# Side-chain swaps in a nanobody against a DUF1330 protein

The target is a bacterial DUF1330 domain-containing protein.

Target sequence: MVFITNLIYINPGQEQVFDEFEKIAIPIMSKYKGKMLARIRPGKDAFIEQSIESPYEIHLGEFESEEDFNAFLKDDERKQFLHLKEKAIRSTVLVTGRRAGI

Starting nanobody, numbered sequentially along the chain: EVQLVESGGGLVQPGRSLTLSCAASGFTVSDYLVGWYRQAPGKQRELVAAIFSEYIGYADSVKGRFTISRDNAKNSIYLQMNSLRPEDTALYYCARRNNGGWNLSQVWGQGTQVTVSS

The two are predicted to dock like this:
Amino acid sequence: MVFITNLIYINPGQEQVFDEFEKIAIPIMSKYKGKMLARIRPGKDAFIEQSIESPYEIHLGEFESEEDFNAFLKDDERKQFLHLKEKAIRSTVLVTGRRAGI
Amino acid sequence: EVQLVESGGGLVQPGRSLTLSCAASGFTVSDYLVGWYRQAPGKQRELVAAIFSEYIGYADSVKGRFTISRDNAKNSIYLQMNSLRPEDTALYYCARRNNGGWNLSQVWGQGTQVTVSS
Repeated sequence: MVFITNLIYINPGQEQVFDEFEKIAIPIMSKYKGKMLARIRPGKDAFIEQSIESPYEIHLGEFESEEDFNAFLKDDERKQFLHLKEKAIRSTVLVTGRRAGI
Repeated sequence: EVQLVESGGGLVQPGRSLTLSCAASGFTVSDYLVGWYRQAPGKQRELVAAIFSEYIGYADSVKGRFTISRDNAKNSIYLQMNSLRPEDTALYYCARRNNGGWNLSQVWGQGTQVTVSS
């Protein structure tokens, strides 16, 4: 089980392009045994302590393996719309990990 | 009651052009991601081109040669295929992605055959 945390920073004014890309990309996760555990758009009061720039969205997801996650990233349907991702997303902080306490 | 009906397939010589049509009923094409897929014998079905809202995507193998378009008044999508090659020979399907949910699901047409041969 691989857990994904993605902090997403978008280009100003590209909220609609980002939303449309996510409508295309998120359902494709299920093709590779992936699940979106949470999709969070934090409000102005969400951060109690903060030393990072406020992300536009925070995504928590999981895949059964890193191979499945990598296959999702290389999916042909997702790839055909990557120009929307490039237009909308300025940067991300992506962390992958495993469940502690095995 | 949701239906997609492809037409316009046929036998053409290499270098020629062909236009595929997909007439939709039971839903409004502009509300959904709708696209063209193809499947050659012995190969997996692949996405060729798709349109969603005002956004269009193409497979690398067809960029610059194929153009997808949508006519909202006729509730239809089209695939203009130029500079056709033998490798474009396939059964071409129109498909609509279902909206909502976390899982990928689609509605398919019956397909139209395109054969490119000298």

Binding has not been measured, and all structures and outcomes here are computational predictions.

## Trial 1: R97L

Were the binder to take on R97L, the predicted result would be a large loss of binding. Arg97, in CDR3, forms a salt bridge with target Glu77, rests against target Ile24 and hydrogen-bonds to its backbone. Leucine can make neither polar interaction, which probably explains why the variant cannot be placed reliably on the target.

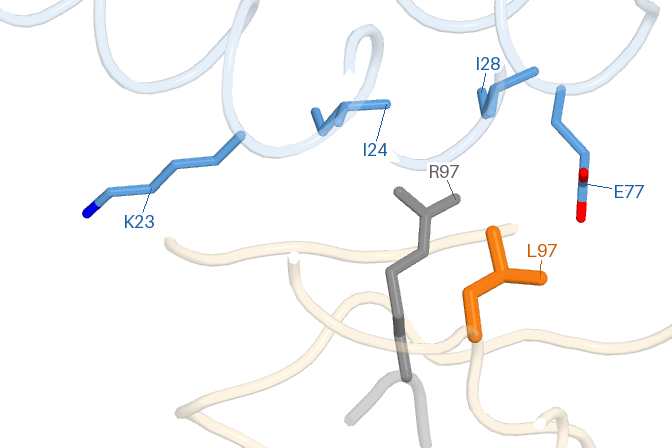
R97L, with the old side chain in gray, the new in orange, and target Lys23, Ile24, Ile28 and Glu77 in blue. Throughout, dashed lines are the polar contacts of just the one model drawn; the text counts only contacts that most of the models share.

## Trial 2: N99I

Following N99I, the target is expected to be bound better than by the starting nanobody. Asn99 in CDR3 has no stable partner, whereas isoleucine lies against target Lys23, plausibly along its hydrocarbon stem. Binder Gly100 gains a backbone-to-backbone hydrogen bond with that lysine, while binder Phe52 loses touch with it. This variant becomes the parent sequence.

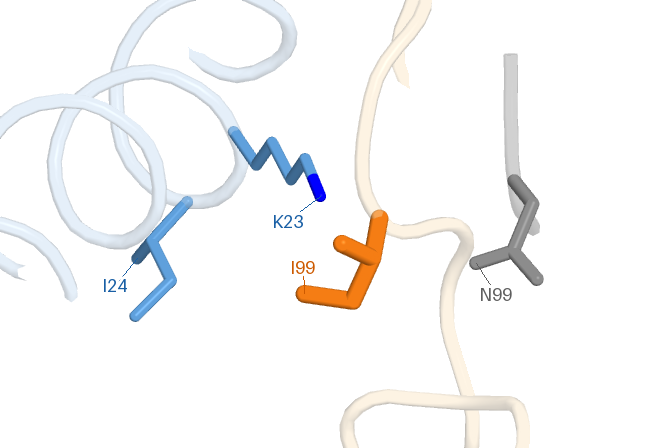
N99I beside target Lys23 and Ile24, with the earlier binder superimposed on the new pose.

## Trial 3: G57L/G101L

Following G57L/G101L, modelled binding is sharply reduced. Gly57 in CDR2 only grazes target Gln80 and Phe81, as Gly101 in CDR3 does target Ile26 and Pro27. With leucines, no dependable complex emerges. Crowding or altered loop geometry could be responsible, and neither swap can be blamed alone.

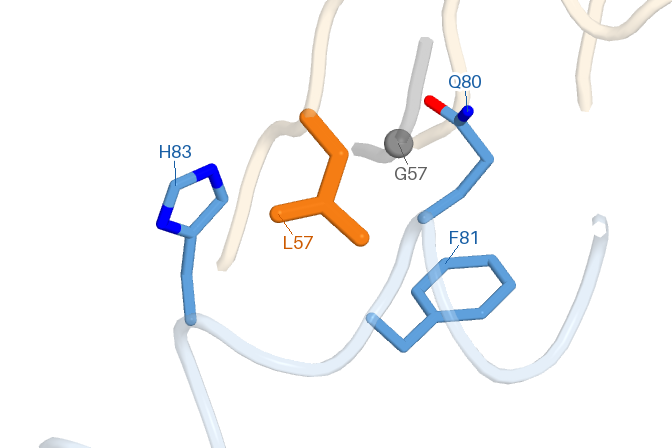
G57L near target Gln80, Phe81 and His83.

## Trial 4: Y55F/L104M

The likeliest reading of Y55F/L104M is no real difference in predicted affinity. In CDR2, Phe55 keeps the tyrosine's contacts with target Glu20 and Leu84 but loses Phe81. In CDR3, Met104 still meets target Pro27 and Ser30, trades Lys31 for Ile28, and drops the backbone hydrogen bond to Pro27. These conservative swaps appear to preserve enough packing.

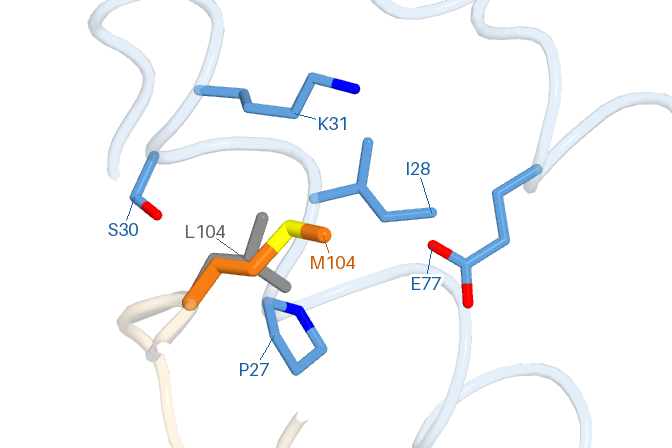
L104M among target Pro27, Ile28, Ser30, Lys31 and Glu77.

## Trial 5: W102L

Of the parent sequence and the W102L variant, neither is predicted to be the better binder. Trp102 in CDR3 leans on target Met36 and Leu37, and leucine retains only Met36. The large indole ring thus seems dispensable.

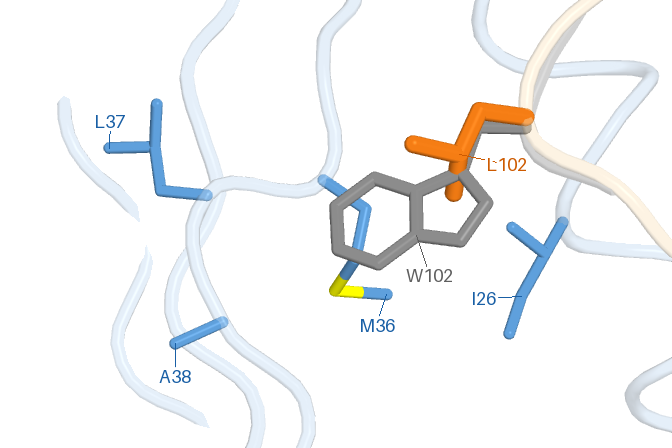
W102L with target Ile26, Met36, Leu37 and Ala38.

## Trial 6: I99V/G100E

With I99V/G100E, the binder is expected to hold the target much as before. Val99 contacts target Pro27 instead of Lys23, and Glu100 gives up the glycine's backbone bond to that lysine. New contacts, from binder Phe52 to target Lys23 and binder Leu104 to target Ile28, may offset this and several losses elsewhere.

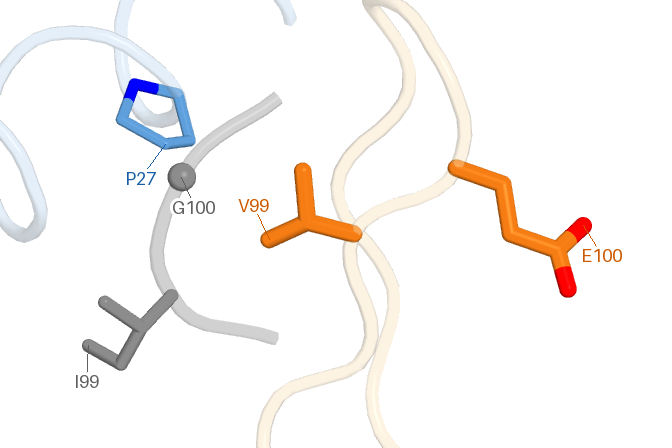
I99V/G100E near target Pro27, with the earlier binder superimposed on the new pose.

## Trial 7: R97L/L104I

Were the binder to adopt R97L/L104I, predicted binding would fall steeply. In the parent sequence, Arg97 engages target Ile24 and Glu77, and Leu104 engages target Pro27, Ser30 and Lys31. The variant has no trustworthy bound arrangement. Since R97L alone is similarly damaging, the trial says little about Ile104.

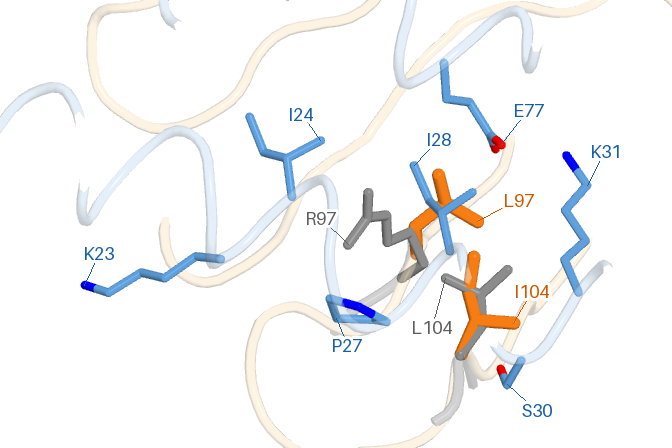
R97L/L104I with target Ile24, Pro27, Ser30, Lys31 and Glu77.

## Trial 8: G100I

Following G100I, the target is predicted to be bound about as well as by the parent sequence. Ile100 finds no lasting contact, and the glycine's backbone bond to target Lys23 disappears. That lysine instead touches binder Phe52 and accepts a hydrogen bond to its backbone from binder Arg97, which may compensate.

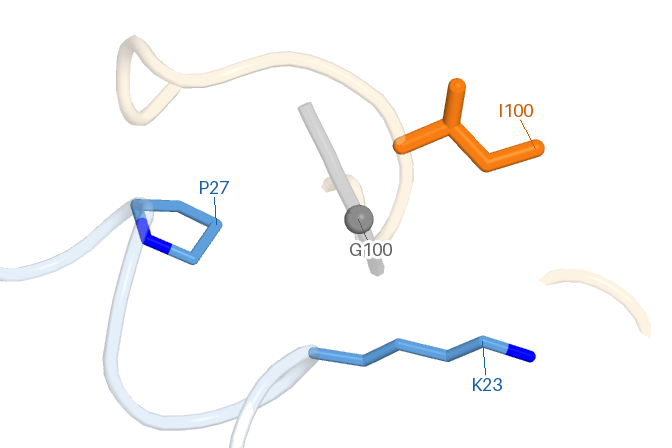
G100I near target Lys23 and Pro27.

## Trial 9: I99F

Following I99F, computed binding is reduced. Phenylalanine merely brushes target Lys23, where isoleucine sits firmly. Binder Gly100 loses its bond to that lysine and binder Arg97 its packing against target Ile24, although binder Phe52 regains the lysine. The site seems to suit a compact, branched side chain better than a ring.

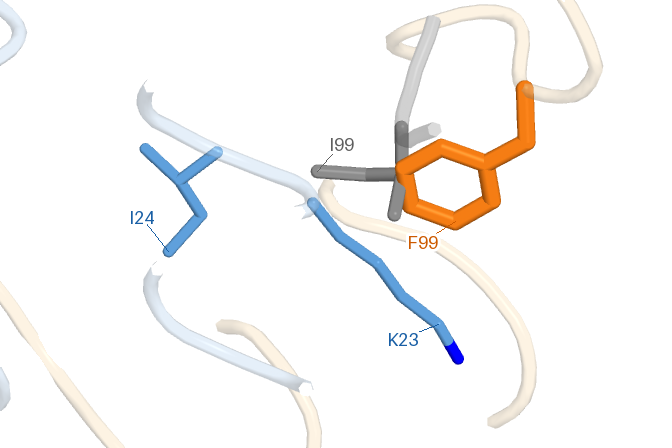
I99F beside target Lys23 and Ile24.

## Trial 10: R97I/L104I

For R97I/L104I, the prediction points to a large loss in affinity. The binder's placement becomes too uncertain to assign new contacts. Like leucine, isoleucine at position 97 cannot reproduce the arginine's polar bonds to target Glu77 and Ile24. That is the likely cause, though the swaps are not separated here.

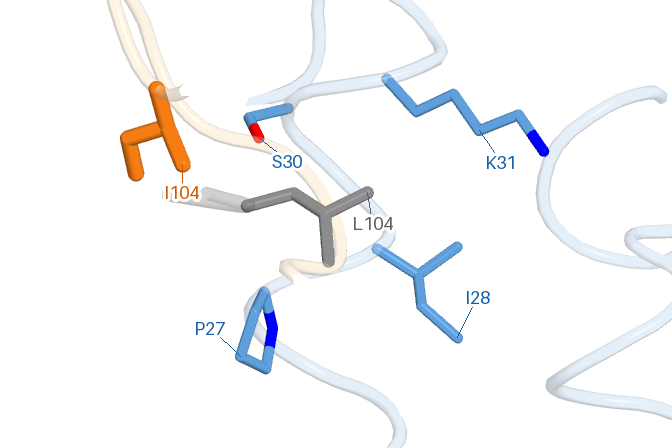
L104I with target Pro27, Ile28, Ser30 and Lys31, the variant superimposed on the earlier pose.

## Trial 11: W102I

Between the parent sequence and the W102I variant, neither emerges as the stronger predicted binder. Tryptophan's packing against target Met36 and Leu37 gives way to glancing contacts with target Ile26, Pro27, Ser30 and Met36. Position 102 again appears to contribute little.

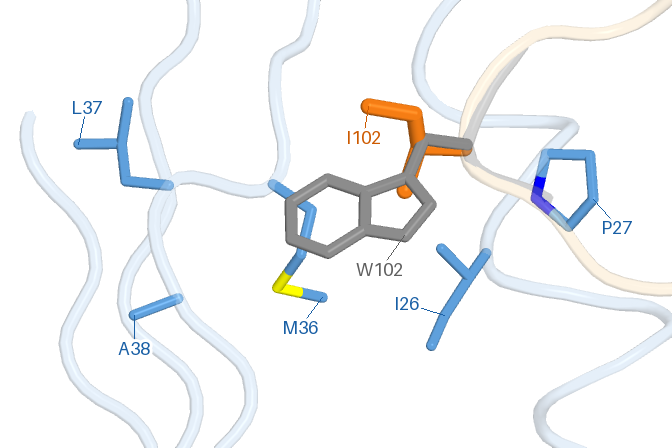
W102I with target Ile26, Pro27, Met36, Leu37 and Ala38.

## Trial 12: L104K

With L104K, the binder is expected to bind less avidly. Leu104 nestles against target Pro27 and Lys31 and makes backbone hydrogen bonds with Pro27 and Ser30. Lysine sustains none of these. A positive charge is plausibly unwelcome on this partly nonpolar patch beside a target lysine.

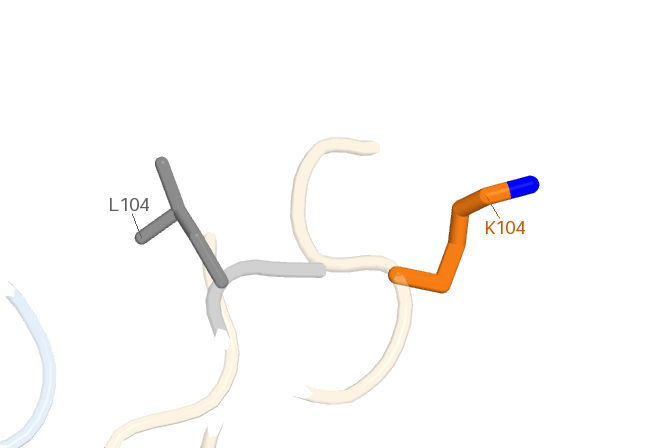
L104K, with the earlier binder superimposed on the new pose and no target residue near enough to draw.

## Trial 13: N103D

Were the binder to take on N103D, predicted binding would be essentially unchanged. Asn103 in CDR3 touches target Ser30, while aspartate has no consistent partner. Binder Leu104 loses its backbone bonds and binder Arg97 its packing against target Ile24, but binder Trp102 settles onto target Pro27 and Ser30, perhaps restoring the balance.

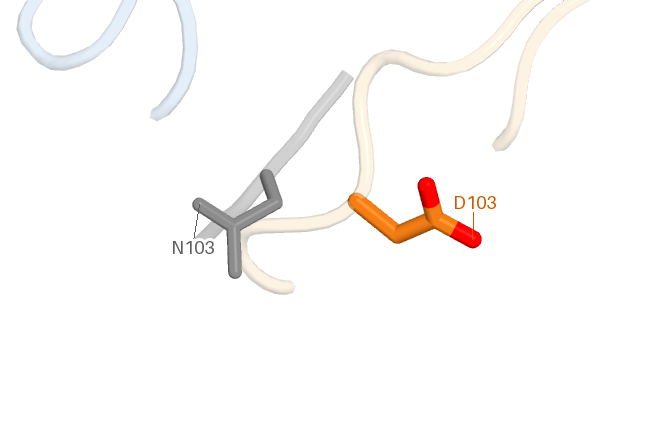
N103D, with the earlier binder overlaid on the new pose and no target residue within drawing range.

## Trial 14: L104Y

Following L104Y, the target is predicted to be bound better than by the parent sequence. Tyrosine keeps the leucine's interactions with target Pro27, Ser30 and Lys31, adds packing against Ile28, and hydrogen-bonds to Glu77, although binder Asn103 leaves target Ser30. The ring apparently covers the nonpolar patch while carrying its hydroxyl to the acid. L104Y joins N99I in the parent sequence.

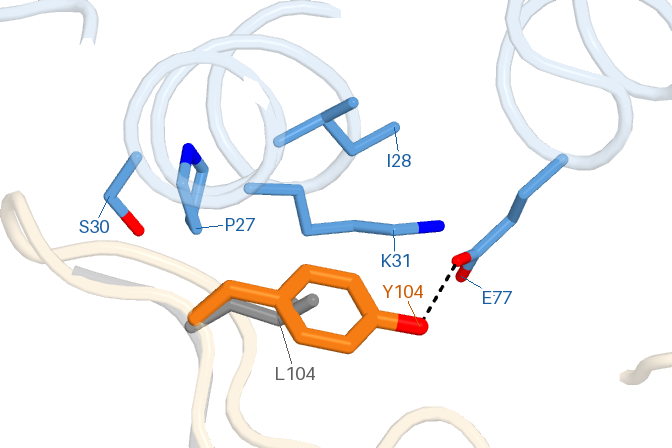
L104Y among target Pro27, Ile28, Ser30, Lys31 and Glu77.

## Trial 15: A50V/N103P

Following A50V/N103P, modelled binding is enhanced. In CDR2, Val50 reaches target Gln80 as well as the alanine's partner, Phe81. Pro103 only skims target Ser30, though it may stiffen CDR3. Binder Tyr55 gains a hydrogen bond to target Glu20, binder Ile99 reaches target Ile24, and the backbone bond to target Gln80 passes from binder Leu47 to Tyr58. Binder Trp102 leaves target Met36, and binder Tyr104 loses its backbone bond to target Pro27. Neither swap can be credited alone, and both enter the parent sequence.

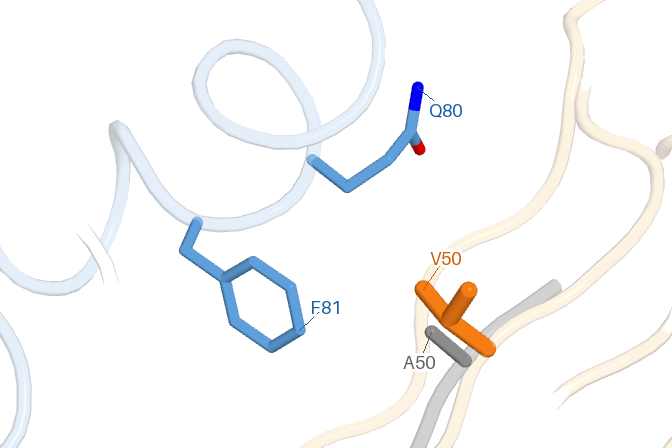
A50V beside target Gln80 and Phe81.

## Trial 16: Y104K

The computed verdict on Y104K is a large loss in affinity. Tyr104 spans target Pro27, Ile28, Ser30, Lys31 and Glu77, whereas the lysine variant finds no convincing placement. As with L104K, a flexible cation seems a poor substitute for nonpolar bulk, even with the target's Glu77 nearby.

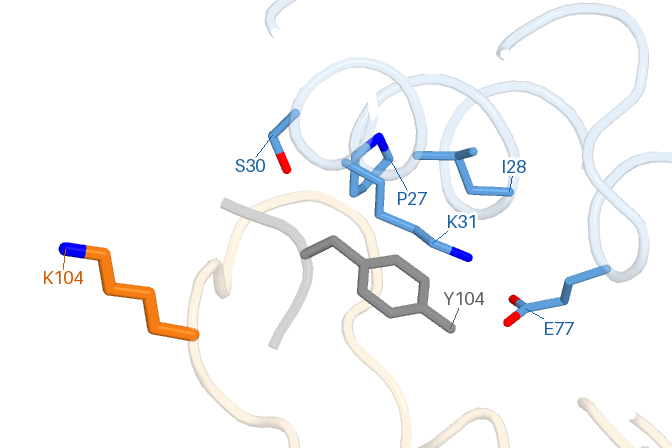
Y104K with target Pro27, Ile28, Ser30, Lys31 and Glu77, the variant superimposed on the earlier pose.

## Trial 17: V50A/I99V

Of the parent sequence and the V50A/I99V variant, neither is predicted to bind appreciably better. Ala50 keeps target Phe81 but loses Gln80, and Val99 keeps target Lys23 but loses Ile24. Backbone bonds from binder Leu47 and Ile56 to target Gln80 and His83 replace the hydrogen bonds of binder Tyr55 and Tyr58. Val50 therefore looks inessential, which suggests, without establishing, a role for Pro103 in the earlier gain. The parent sequence is retained.

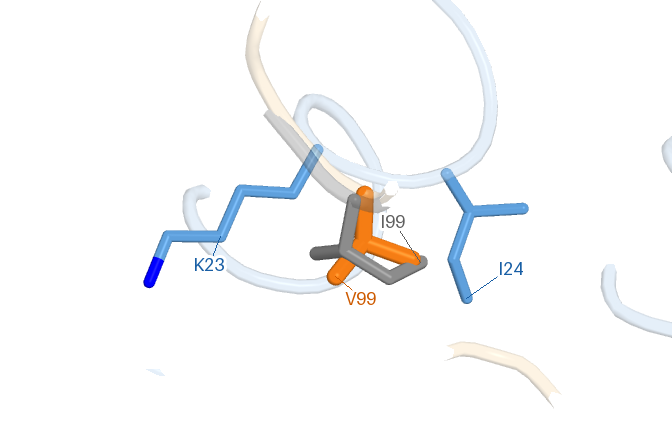
I99V beside target Lys23 and Ile24.

## A50V/N99I/N103P/L104Y and the target's preferences

The best design overall carries A50V/N99I/N103P/L104Y. It is predicted to bind far better than the starting nanobody, through a confidently modelled interface.

Final sequence: EVQLVESGGGLVQPGRSLTLSCAASGFTVSDYLVGWYRQAPGKQRELVAVIFSEYIGYADSVKGRFTISRDNAKNSIYLQMNSLRPEDTALYYCARRNIGGWPYSQVWGQGTQVTVSS

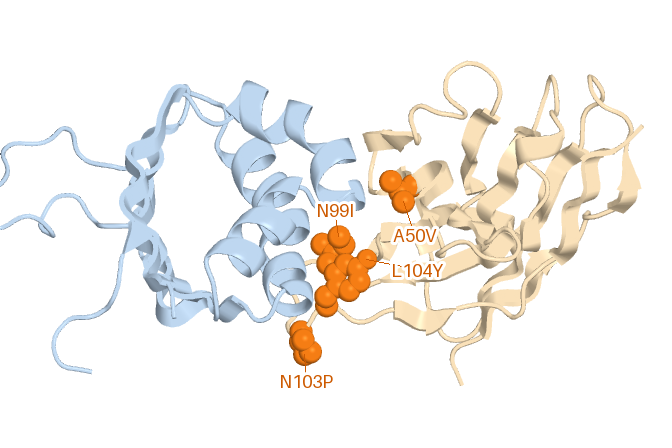
The final complex, with the target in pale blue, the binder in pale orange and the A50V/N99I/N103P/L104Y side chains as orange spheres.

The predictions favor a CDR3 that bridges the target's helical surfaces around Ile24 and Glu77. Binder position 97 calls for arginine, which bonds to both. Position 104 does best with tyrosine, combining packing around target Pro27 with another link to Glu77. Position 99 suits a branched aliphatic side chain near target Lys23, with isoleucine retained and valine tolerated in paired swaps.

Binder Leu33, Leu47, Val50, Phe52 and Tyr55 supply a largely hydrophobic supporting surface over target Ile24, Gln80, Phe81 and Leu84, although none is tested alone. Binder positions 100, 102 and 103 appear permissive, with proline at 103 in the best design.

The predictions disfavor aliphatic replacements for the binder's Arg97, lysine at 104, phenylalanine at 99, and leucines at 57 and 101 together.